# An antibody built around a loop tyrosine

A tyrosine sits on a loop of the haloacid dehalogenase-like hydrolase from Rubrobacteraceae, and the starting antibody Fv in this study gathered its CDR-H1 and CDR-H3 loops around that ring. CDR-H2 lay against a helix carrying a methionine and a histidine, while CDR-L1 reached into a cluster of aspartates.

Target sequence: MNVFFDIQGTLVCGGRARPHVREVFETLTREGHRVYLWSSGGRAYANSAAALLGVEDLVLECFSKSSYLPVSVDFVVDDYPDLVAMHGGHTVPFFDGDPEDDGLLAALDAVRKAAANGYSPDG

Starting antibody: VH: EVQLVQSGAEVKKPGESLKISCKGSGYTLTDYFIGWVRQMPGKGLEWMGIINFGNGITRYSPSFQGQVTISADKSITTAYLQWSSLKASDTAMYYCARGTFLNLLEYWGQGTLVTVSS VL: DIVMTQTPLSSPVTLGQPASISCRSSQSLYYKEGVTLLSWLQQRPGQPPRLLIYDVSDRASGVPDRFSGSGAGTDFTLKISRVEAEDVGVYYCMQNLRLPVTFGGGTKVEIK

Structure prediction before any mutation:
Amino acid sequence: MNVFFDIQGTLVCGGRARPHVREVFETLTREGHRVYLWSSGGRAYANSAAALLGVEDLVLECFSKSSYLPVSVDFVVDDYPDLVAMHGGHTVPFFDGDPEDDGLLAALDAVRKAAANGYSPDG
Amino acid sequence: EVQLVQSGAEVKKPGESLKISCKGSGYTLTDYFIGWVRQMPGKGLEWMGIINFGNGITRYSPSFQGQVTISADKSITTAYLQWSSLKASDTAMYYCARGTFLNLLEYWGQGTLVTVSS
Amino acid sequence: DIVMTQTPLSSPVTLGQPASISCRSSQSLYYKEGVTLLSWLQQRPGQPPRLLIYDVSDRASGVPDRFSGSGAGTDFTLKISRVEAEDVGVYYCMQNLRLPVTFGGGTKVEIK
């Protein structure tokens, strides 16, 4: 699946990384998924976040949320429920900087469940 | 050039079924939305719902949930709006529009006039 | 549902004079990262709606610079600096922060 991660409130809070970002991205890649970032702040902001998080080698591409995309958005991980409802995926709690946060591990489990249940891009 | 071309005007009787279409051209896109908007004669705009062309997920306005069906055929880049049983109160202009999450109704079709009368 | 309240209902304007349309939302339309999900649509007589302004103040392609948008949070304004005959029609504000998408009631701009 093409898995899209939001940045602000999902992967970072005020420059702090959410726990398990690299671990989750490595696991998704190893399991045959494609990892993308996207942001309403634009492509350049998303690229900077990938660098900050140390995951540039695991992210295939960064996009703006205002762009029409050349790839399917198969699964969204985001703290904003309406975006998740429109694309399918998993809503994480807003990341507030808690170093014990496990929201991305729950997102990984949700991707695994979706993959096991037979993903279909055309519904 | 992005174009959304809707099917022609319809004159129907109450209780009849109807399926109208919105065909896109001038683009090759994988992920985008097609939304449907109703405009009753002399009235404002009402959002009916959307379909994600990438995965087929639909969302309806509560006012239209269960009243219409939104669907798509990706092979011909076409979205549909469908009634199983029309009412006289369904008389309106119906627009489709293409967008992304940040601009859901960016490019508009020409509209399809539906007239339902005895 | 986010309620969008538009004033005035009708704006008769002398050709070449400014017009100003107000829109208020029942809750903030701020999303993230400086983005506010408020748009303006123009519907000329007998035509489909057309996107004029998105993200409060960004003009859509082909929209003349006499159209400008401003505002933040819950209060927004569309201005036409010098109304031309082609600007006659109904203007709608629109939000897509929350589903269902909702519109203002419309403002009819006409030449007096």

All structures and binding outcomes here are computational estimates, and none was measured. Each variant was made from the current lead and compared with it. Antibody residues are marked VH or VL, and unmarked residues belong to the target. Numbering runs sequentially along each chain.

## CDR-H2 and the target helix

VH Tyr32Ile + VH Ile57Tyr + VL Leu97Tyr was predicted to weaken binding greatly. The original residues had rested against Tyr68, His87 and Tyr80, respectively. The variant could not be placed reliably on the target, so its new contacts were unknown and no single mutation could be blamed.

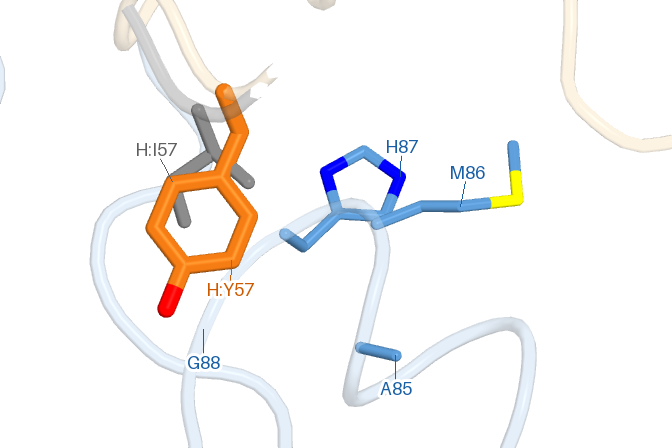
VH Ile57Tyr near Met86 and His87, with the old side chain gray, the new one orange and target residues blue. Here and below, any dashes link polar atoms that lie close in one sampled model; the text counts only contacts that most of the models share.

With VH Gly54Trp + VH Arg59Trp, predicted affinity stayed about level. VH Trp54 reached Ser72, but VH Trp59 only grazed Ala85, whose backbone the arginine had hydrogen-bonded. A gain and a loss may have cancelled, and neither mutation was kept.

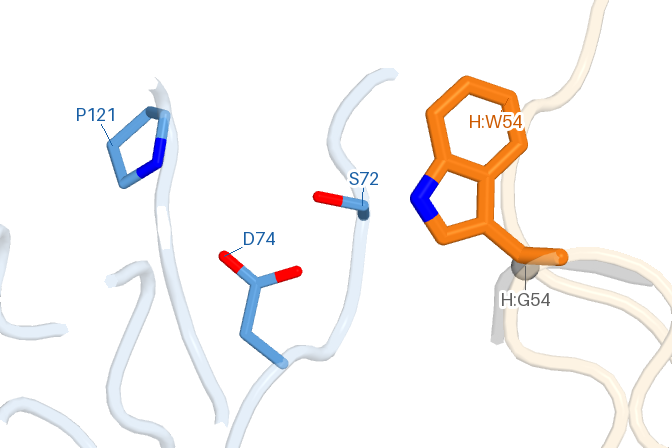
VH Gly54Trp with Ser72, Asp74 and Pro121.

VH Asn55Lys + VH Leu102Thr raised predicted affinity and became the current lead. VH Lys55 kept a hydrogen bond to the His87 backbone and exchanged one at Pro121 for one to the Asp74 backbone. VH Thr102 gave up the leucine's contact with Ser40, stayed against Lys65 and Ser66, and added a hydrogen bond to Ser66. A small hydroxyl side chain plausibly suited that polar patch, though either mutation could have driven the gain.

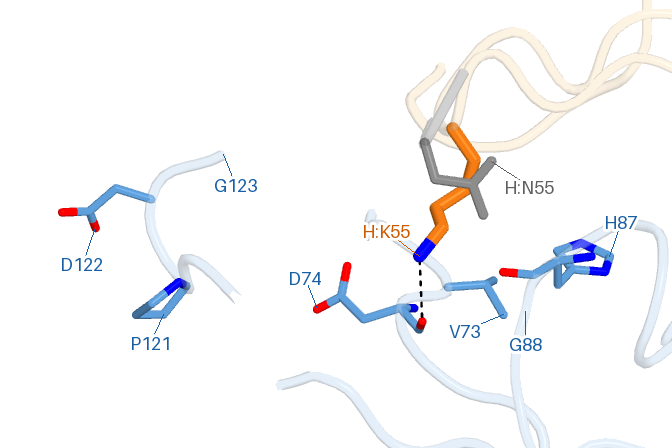
VH Asn55Lys among Asp74, His87 and Pro121.

Predicted affinity fell sharply for VH Asp31His + VH Lys55Tyr + VH Gly99Ile.

Each of these positions had been near the target: VH Asp31 and VH Lys55 both hydrogen-bonded His87, and VH Gly99 brushed Tyr68. No dependable complex emerged, leaving the cause unresolved.

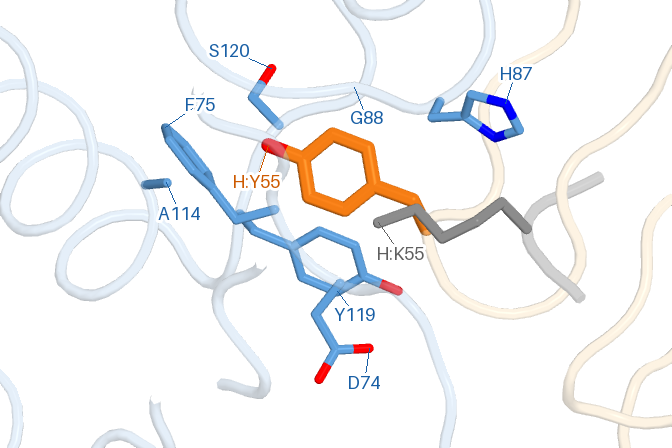
VH Lys55Tyr near Asp74, His87 and Tyr119.

VH Asp31Asn + VH Ile57Arg + VH Thr102Arg was about as likely to bind as the current lead, by the model, and was set aside. VH Asn31 traded a hydrogen bond with His87 for bonds to the Leu69 and Val71 backbone. VH Arg57 added one to the Ala85 backbone, while VH Arg102 held Ser66 but left Lys65. Losses nearby, including the VH Thr30 bond to Pro70, may have offset the additions.

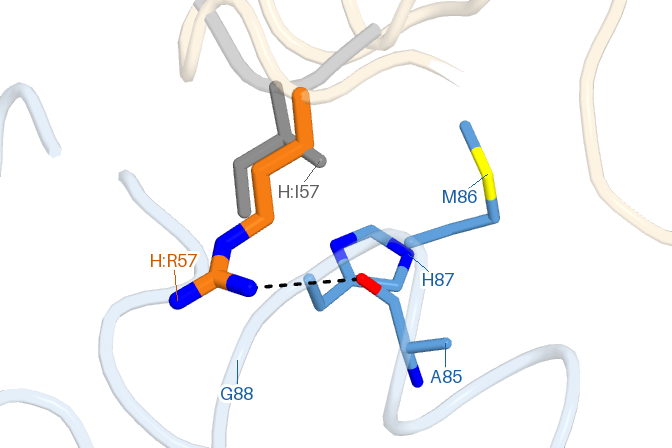
VH Ile57Arg alongside Ala85, Met86, His87 and Gly88.

## The tyrosine loop and the aspartate cluster

VH Asp31Asn + VH Lys55Asn + VH Glu106Ala brought a large drop in predicted affinity. VH Asn31 bonded to the Ser67 backbone, but VH Asn55 no longer reached Asp74. VH Ala106 lost both the glutamate's packing against Tyr68 and its hydrogen bond to it. A carboxylate is a good partner for a tyrosine hydroxyl, so its removal probably contributed.

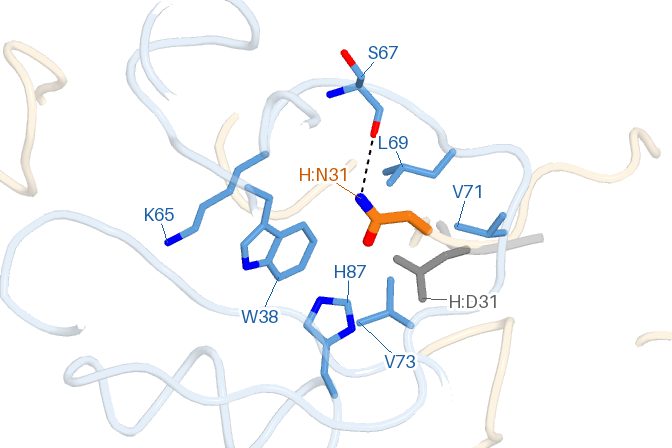
VH Asp31Asn with Ser67, Leu69, Val73 and His87.

VH Asn52Thr + VH Gly99Arg + VL Lys32Asn was far less likely to bind, by the model. VH Asn52 had hydrogen-bonded the Met86 backbone, and VL Lys32 had formed salt bridges with Asp6, Asp78 and Asp79. A neutral asparagine cannot replace that charge pairing, but the variant's structure was too uncertain to confirm this explanation.

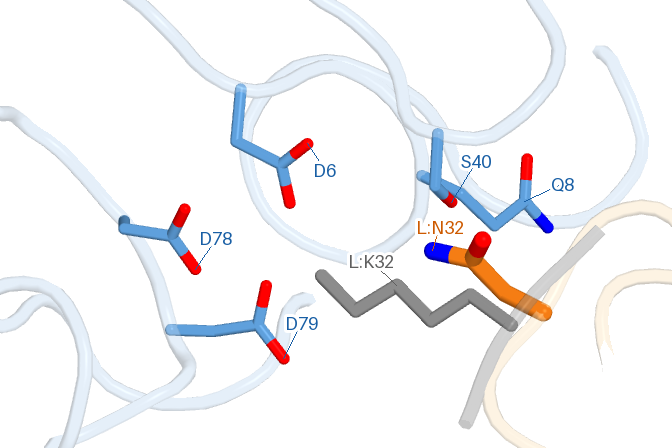
VL Lys32Asn near Asp6, Asp78 and Asp79.

For VL Tyr31Lys + VL Glu33Asp, predicted affinity fell. The tyrosine had hydrogen-bonded Lys65, whereas its replacement put a like charge beside it. The shorter VL Asp33 kept a bond to Ser40 but lost the glutamate's contacts with Gln8, Ser39, Gly41 and Tyr45. Repulsion and reduced reach were both plausible costs.

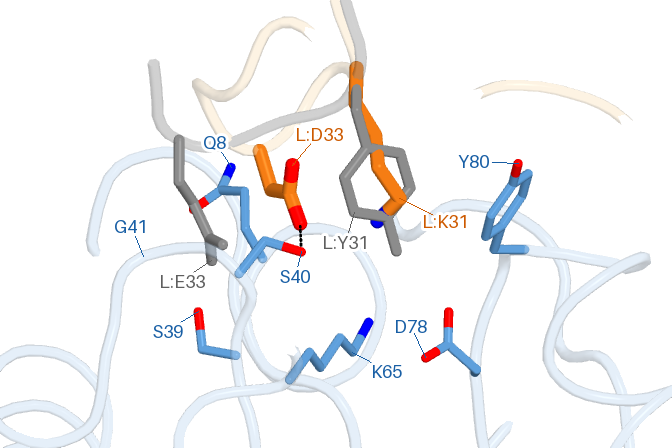
VL Tyr31Lys and VL Glu33Asp with Ser39, Ser40, Lys65 and Tyr80.

## The VH loops between Ser66 and His87

VH Asp31Asn + VH Lys55Asn + VH Thr102Leu was predicted to weaken binding. VH Asn31 found the Leu69 and Val71 backbone, but the other mutations restored starting residues and removed the hydrogen bonds to Asp74 and Ser66. The result was consistent with undoing the earlier gain.

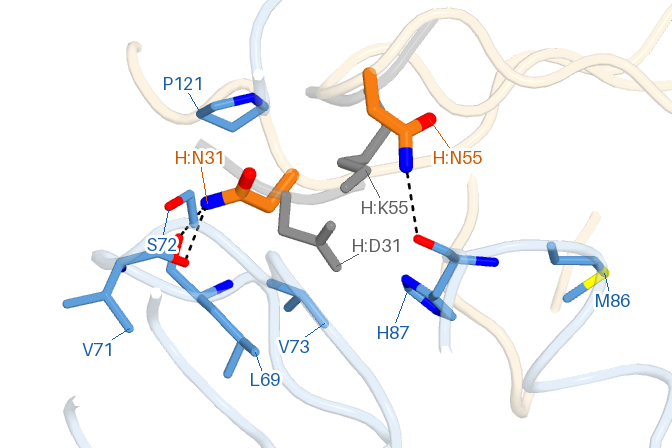
VH Asp31Asn and VH Lys55Asn with Leu69, Val71 and His87.

VH Leu29Phe + VH Lys55Asn + VH Glu106Ala lowered predicted affinity. VH Phe29 lay against Tyr68 as the leucine had, while the bonds from VH position 55 to Asp74 and VH position 106 to Tyr68 disappeared. VH Arg98 picked up a hydrogen bond to Tyr68, which may explain why the drop was smaller than in the other VH Ala106 variant.

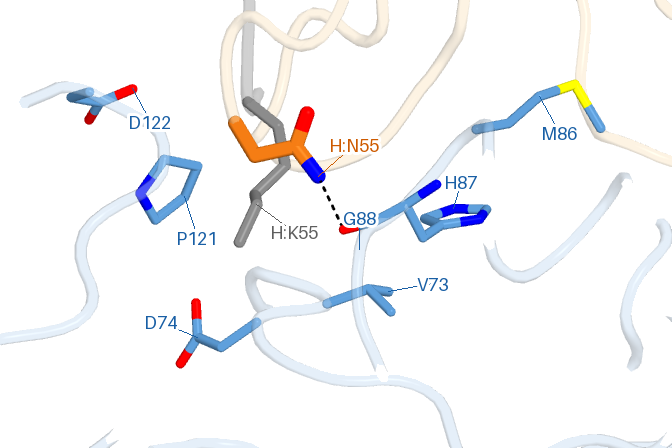
VH Lys55Asn beside Asp74, His87 and Pro121.

With VH Arg98Phe + VH Gly99Ile + VH Leu104Trp, binding was predicted to be much weaker. VH Arg98 had leaned on Tyr68, while VH Gly99 and VH Leu104 had lightly touched Tyr68 and Met86, respectively. None of the bulky replacements held a stable contact, suggesting that they had disturbed the shape of CDR-H3.

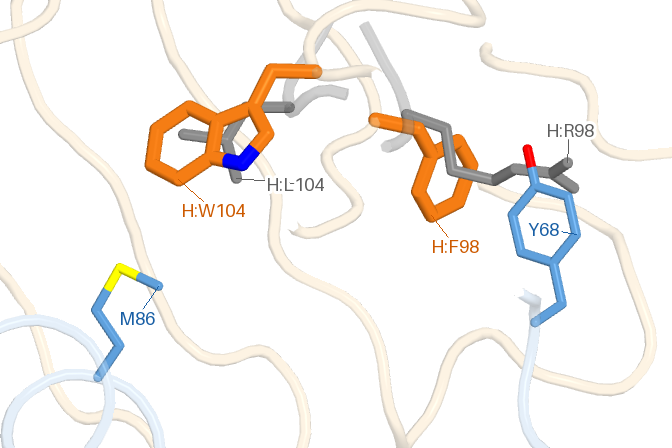
VH Arg98Phe and VH Leu104Trp with Tyr68 and Met86.

## CDR-H1 and CDR-H3 along the tyrosine loop

VH Leu29Ser + VH Asp31Asn + VH Gly54Tyr was predicted to strengthen binding, making it the current lead. VH Ser29 still touched Tyr68. VH Asn31 left Val73 and His87 to sit against Tyr68 and Leu69, bonding to the Ser67 and Leu69 backbone, and VH Tyr54 added contact with Ser72. Unlike aspartate, asparagine can donate hydrogen bonds to backbone carbonyls. Yet it had appeared in earlier variants without a gain, as had an aromatic at VH position 54, so the combination may have mattered.

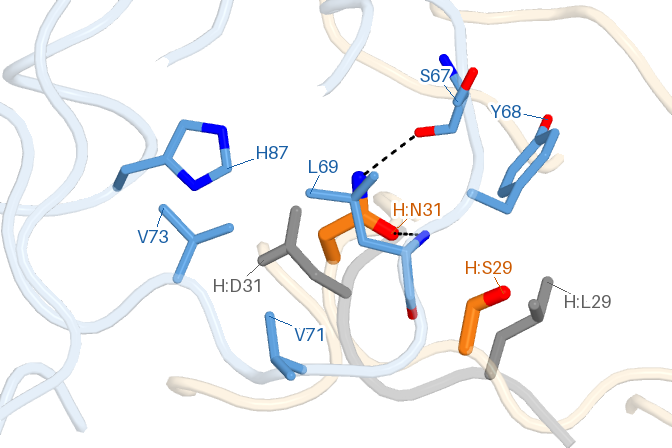
VH Leu29Ser and VH Asp31Asn along Ser67, Tyr68 and Leu69.

VH Thr30Ile + VH Lys55Trp left predicted affinity essentially unchanged and was not carried forward. VH Ile30 exchanged hydrogen bonds to Val71 and Ser72 for a main-chain bond to Leu69 and packing from Pro70 to Ser72. VH Trp55 stayed against Asp74 and Pro121, bonding to the Val73 backbone instead of Asp74 and His87. The new arrangement was apparently an even trade.

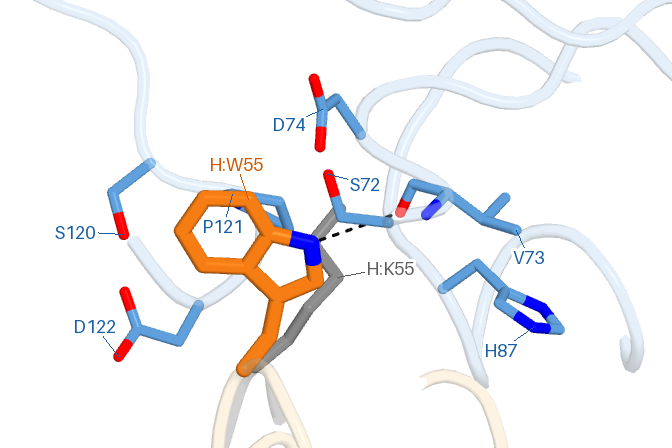
VH Lys55Trp with Val73, Asp74, His87 and Pro121.

After VH Thr30Glu + VH Arg59Pro + VH Thr100Ile, predicted affinity rose, and this variant took over as the current lead. VH Glu30 made a main-chain bond to Leu69 and touched Val71 and Ser72, without forming a salt bridge. VH Pro59 met Met86, where the arginine had only skimmed Asp82 and Ala85. VH Ile100 extended the threonine's Tyr68 contact to Ser66 and Ser67. Closer packing seemed a likely reason, though no mutation was tested alone.

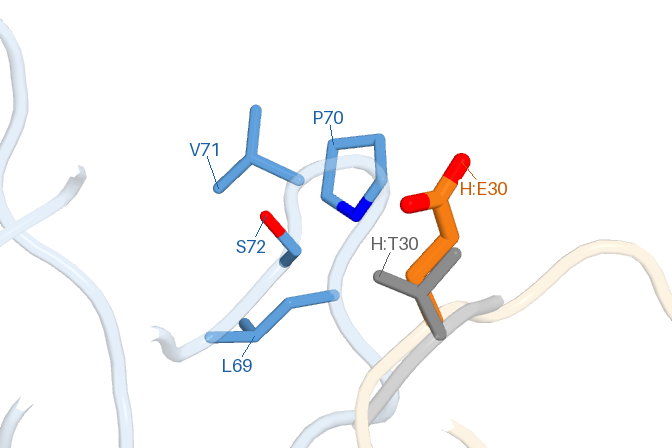
VH Thr30Glu beside Leu69, Pro70, Val71 and Ser72.

VH Ile100Thr + VH Glu106Asp + VL Leu99Val made binding much less likely, by the model. VH Thr100 lost touch with the stretch from Ser66 to Tyr68, and VL Val99 kept Asp82 but lost Met86. VH Asp106 retained the glutamate's charge but not its bond to Tyr68, probably because it was too short.

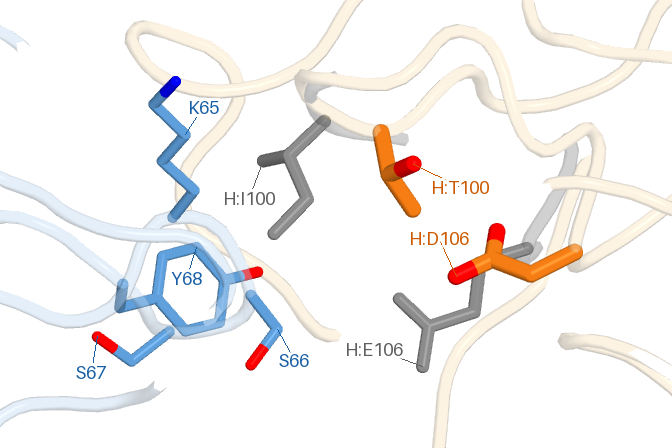
VH Ile100Thr and VH Glu106Asp with Ser66, Ser67 and Tyr68.

## The whole interface

The best design carried VH Leu29Ser + VH Thr30Glu + VH Asp31Asn + VH Gly54Tyr + VH Asn55Lys + VH Arg59Pro + VH Thr100Ile + VH Leu102Thr, with VL unchanged. Its predicted affinity was far above that of the starting antibody, and its interface was modelled with confidence.

Final antibody: VH: EVQLVQSGAEVKKPGESLKISCKGSGYTSENYFIGWVRQMPGKGLEWMGIINFYKGITPYSPSFQGQVTISADKSITTAYLQWSSLKASDTAMYYCARGIFTNLLEYWGQGTLVTVSS VL: DIVMTQTPLSSPVTLGQPASISCRSSQSLYYKEGVTLLSWLQQRPGQPPRLLIYDVSDRASGVPDRFSGSGAGTDFTLKISRVEAEDVGVYYCMQNLRLPVTFGGGTKVEIK

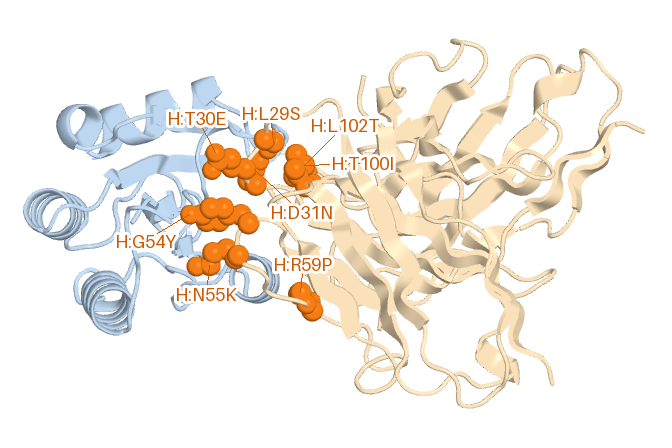
The final complex, with the target pale blue, the antibody pale orange and side chains that differ from the start as orange spheres.

Because mutations came in groups, the lessons for individual positions are inferences. The predictions favor enclosing Tyr68 with VH Tyr32, VH Arg98, VH Tyr107 and a hydrophobic VH Ile100, with VH Glu106 supplying a hydrogen bond. Along the same loop, they favor small polar partners such as VH Ser29, VH Asn31 and VH Thr102, plus a ring at VH position 54 against Ser72.

At Met86 and His87, they favor a largely hydrophobic surface from VH Phe33, VH Ile50, VH Ile57, VH Pro59, VH Phe101, VH Leu104 and VL Leu99. VH position 55 appears to benefit from reaching Asp74, as lysine and tryptophan both did. In CDR-L1, the favored set is a positive VL Lys32 at the aspartates, VL Tyr31 beside Lys65, and a full-length VL Glu33 at Ser39 and Ser40.

The predictions argue against shortening VH Glu106 or VL Glu33, neutralizing VL Lys32, or putting a positive charge at VL position 31. They also argue against bulk in place of VH Gly99: every variant that replaced it was predicted to bind far more weakly.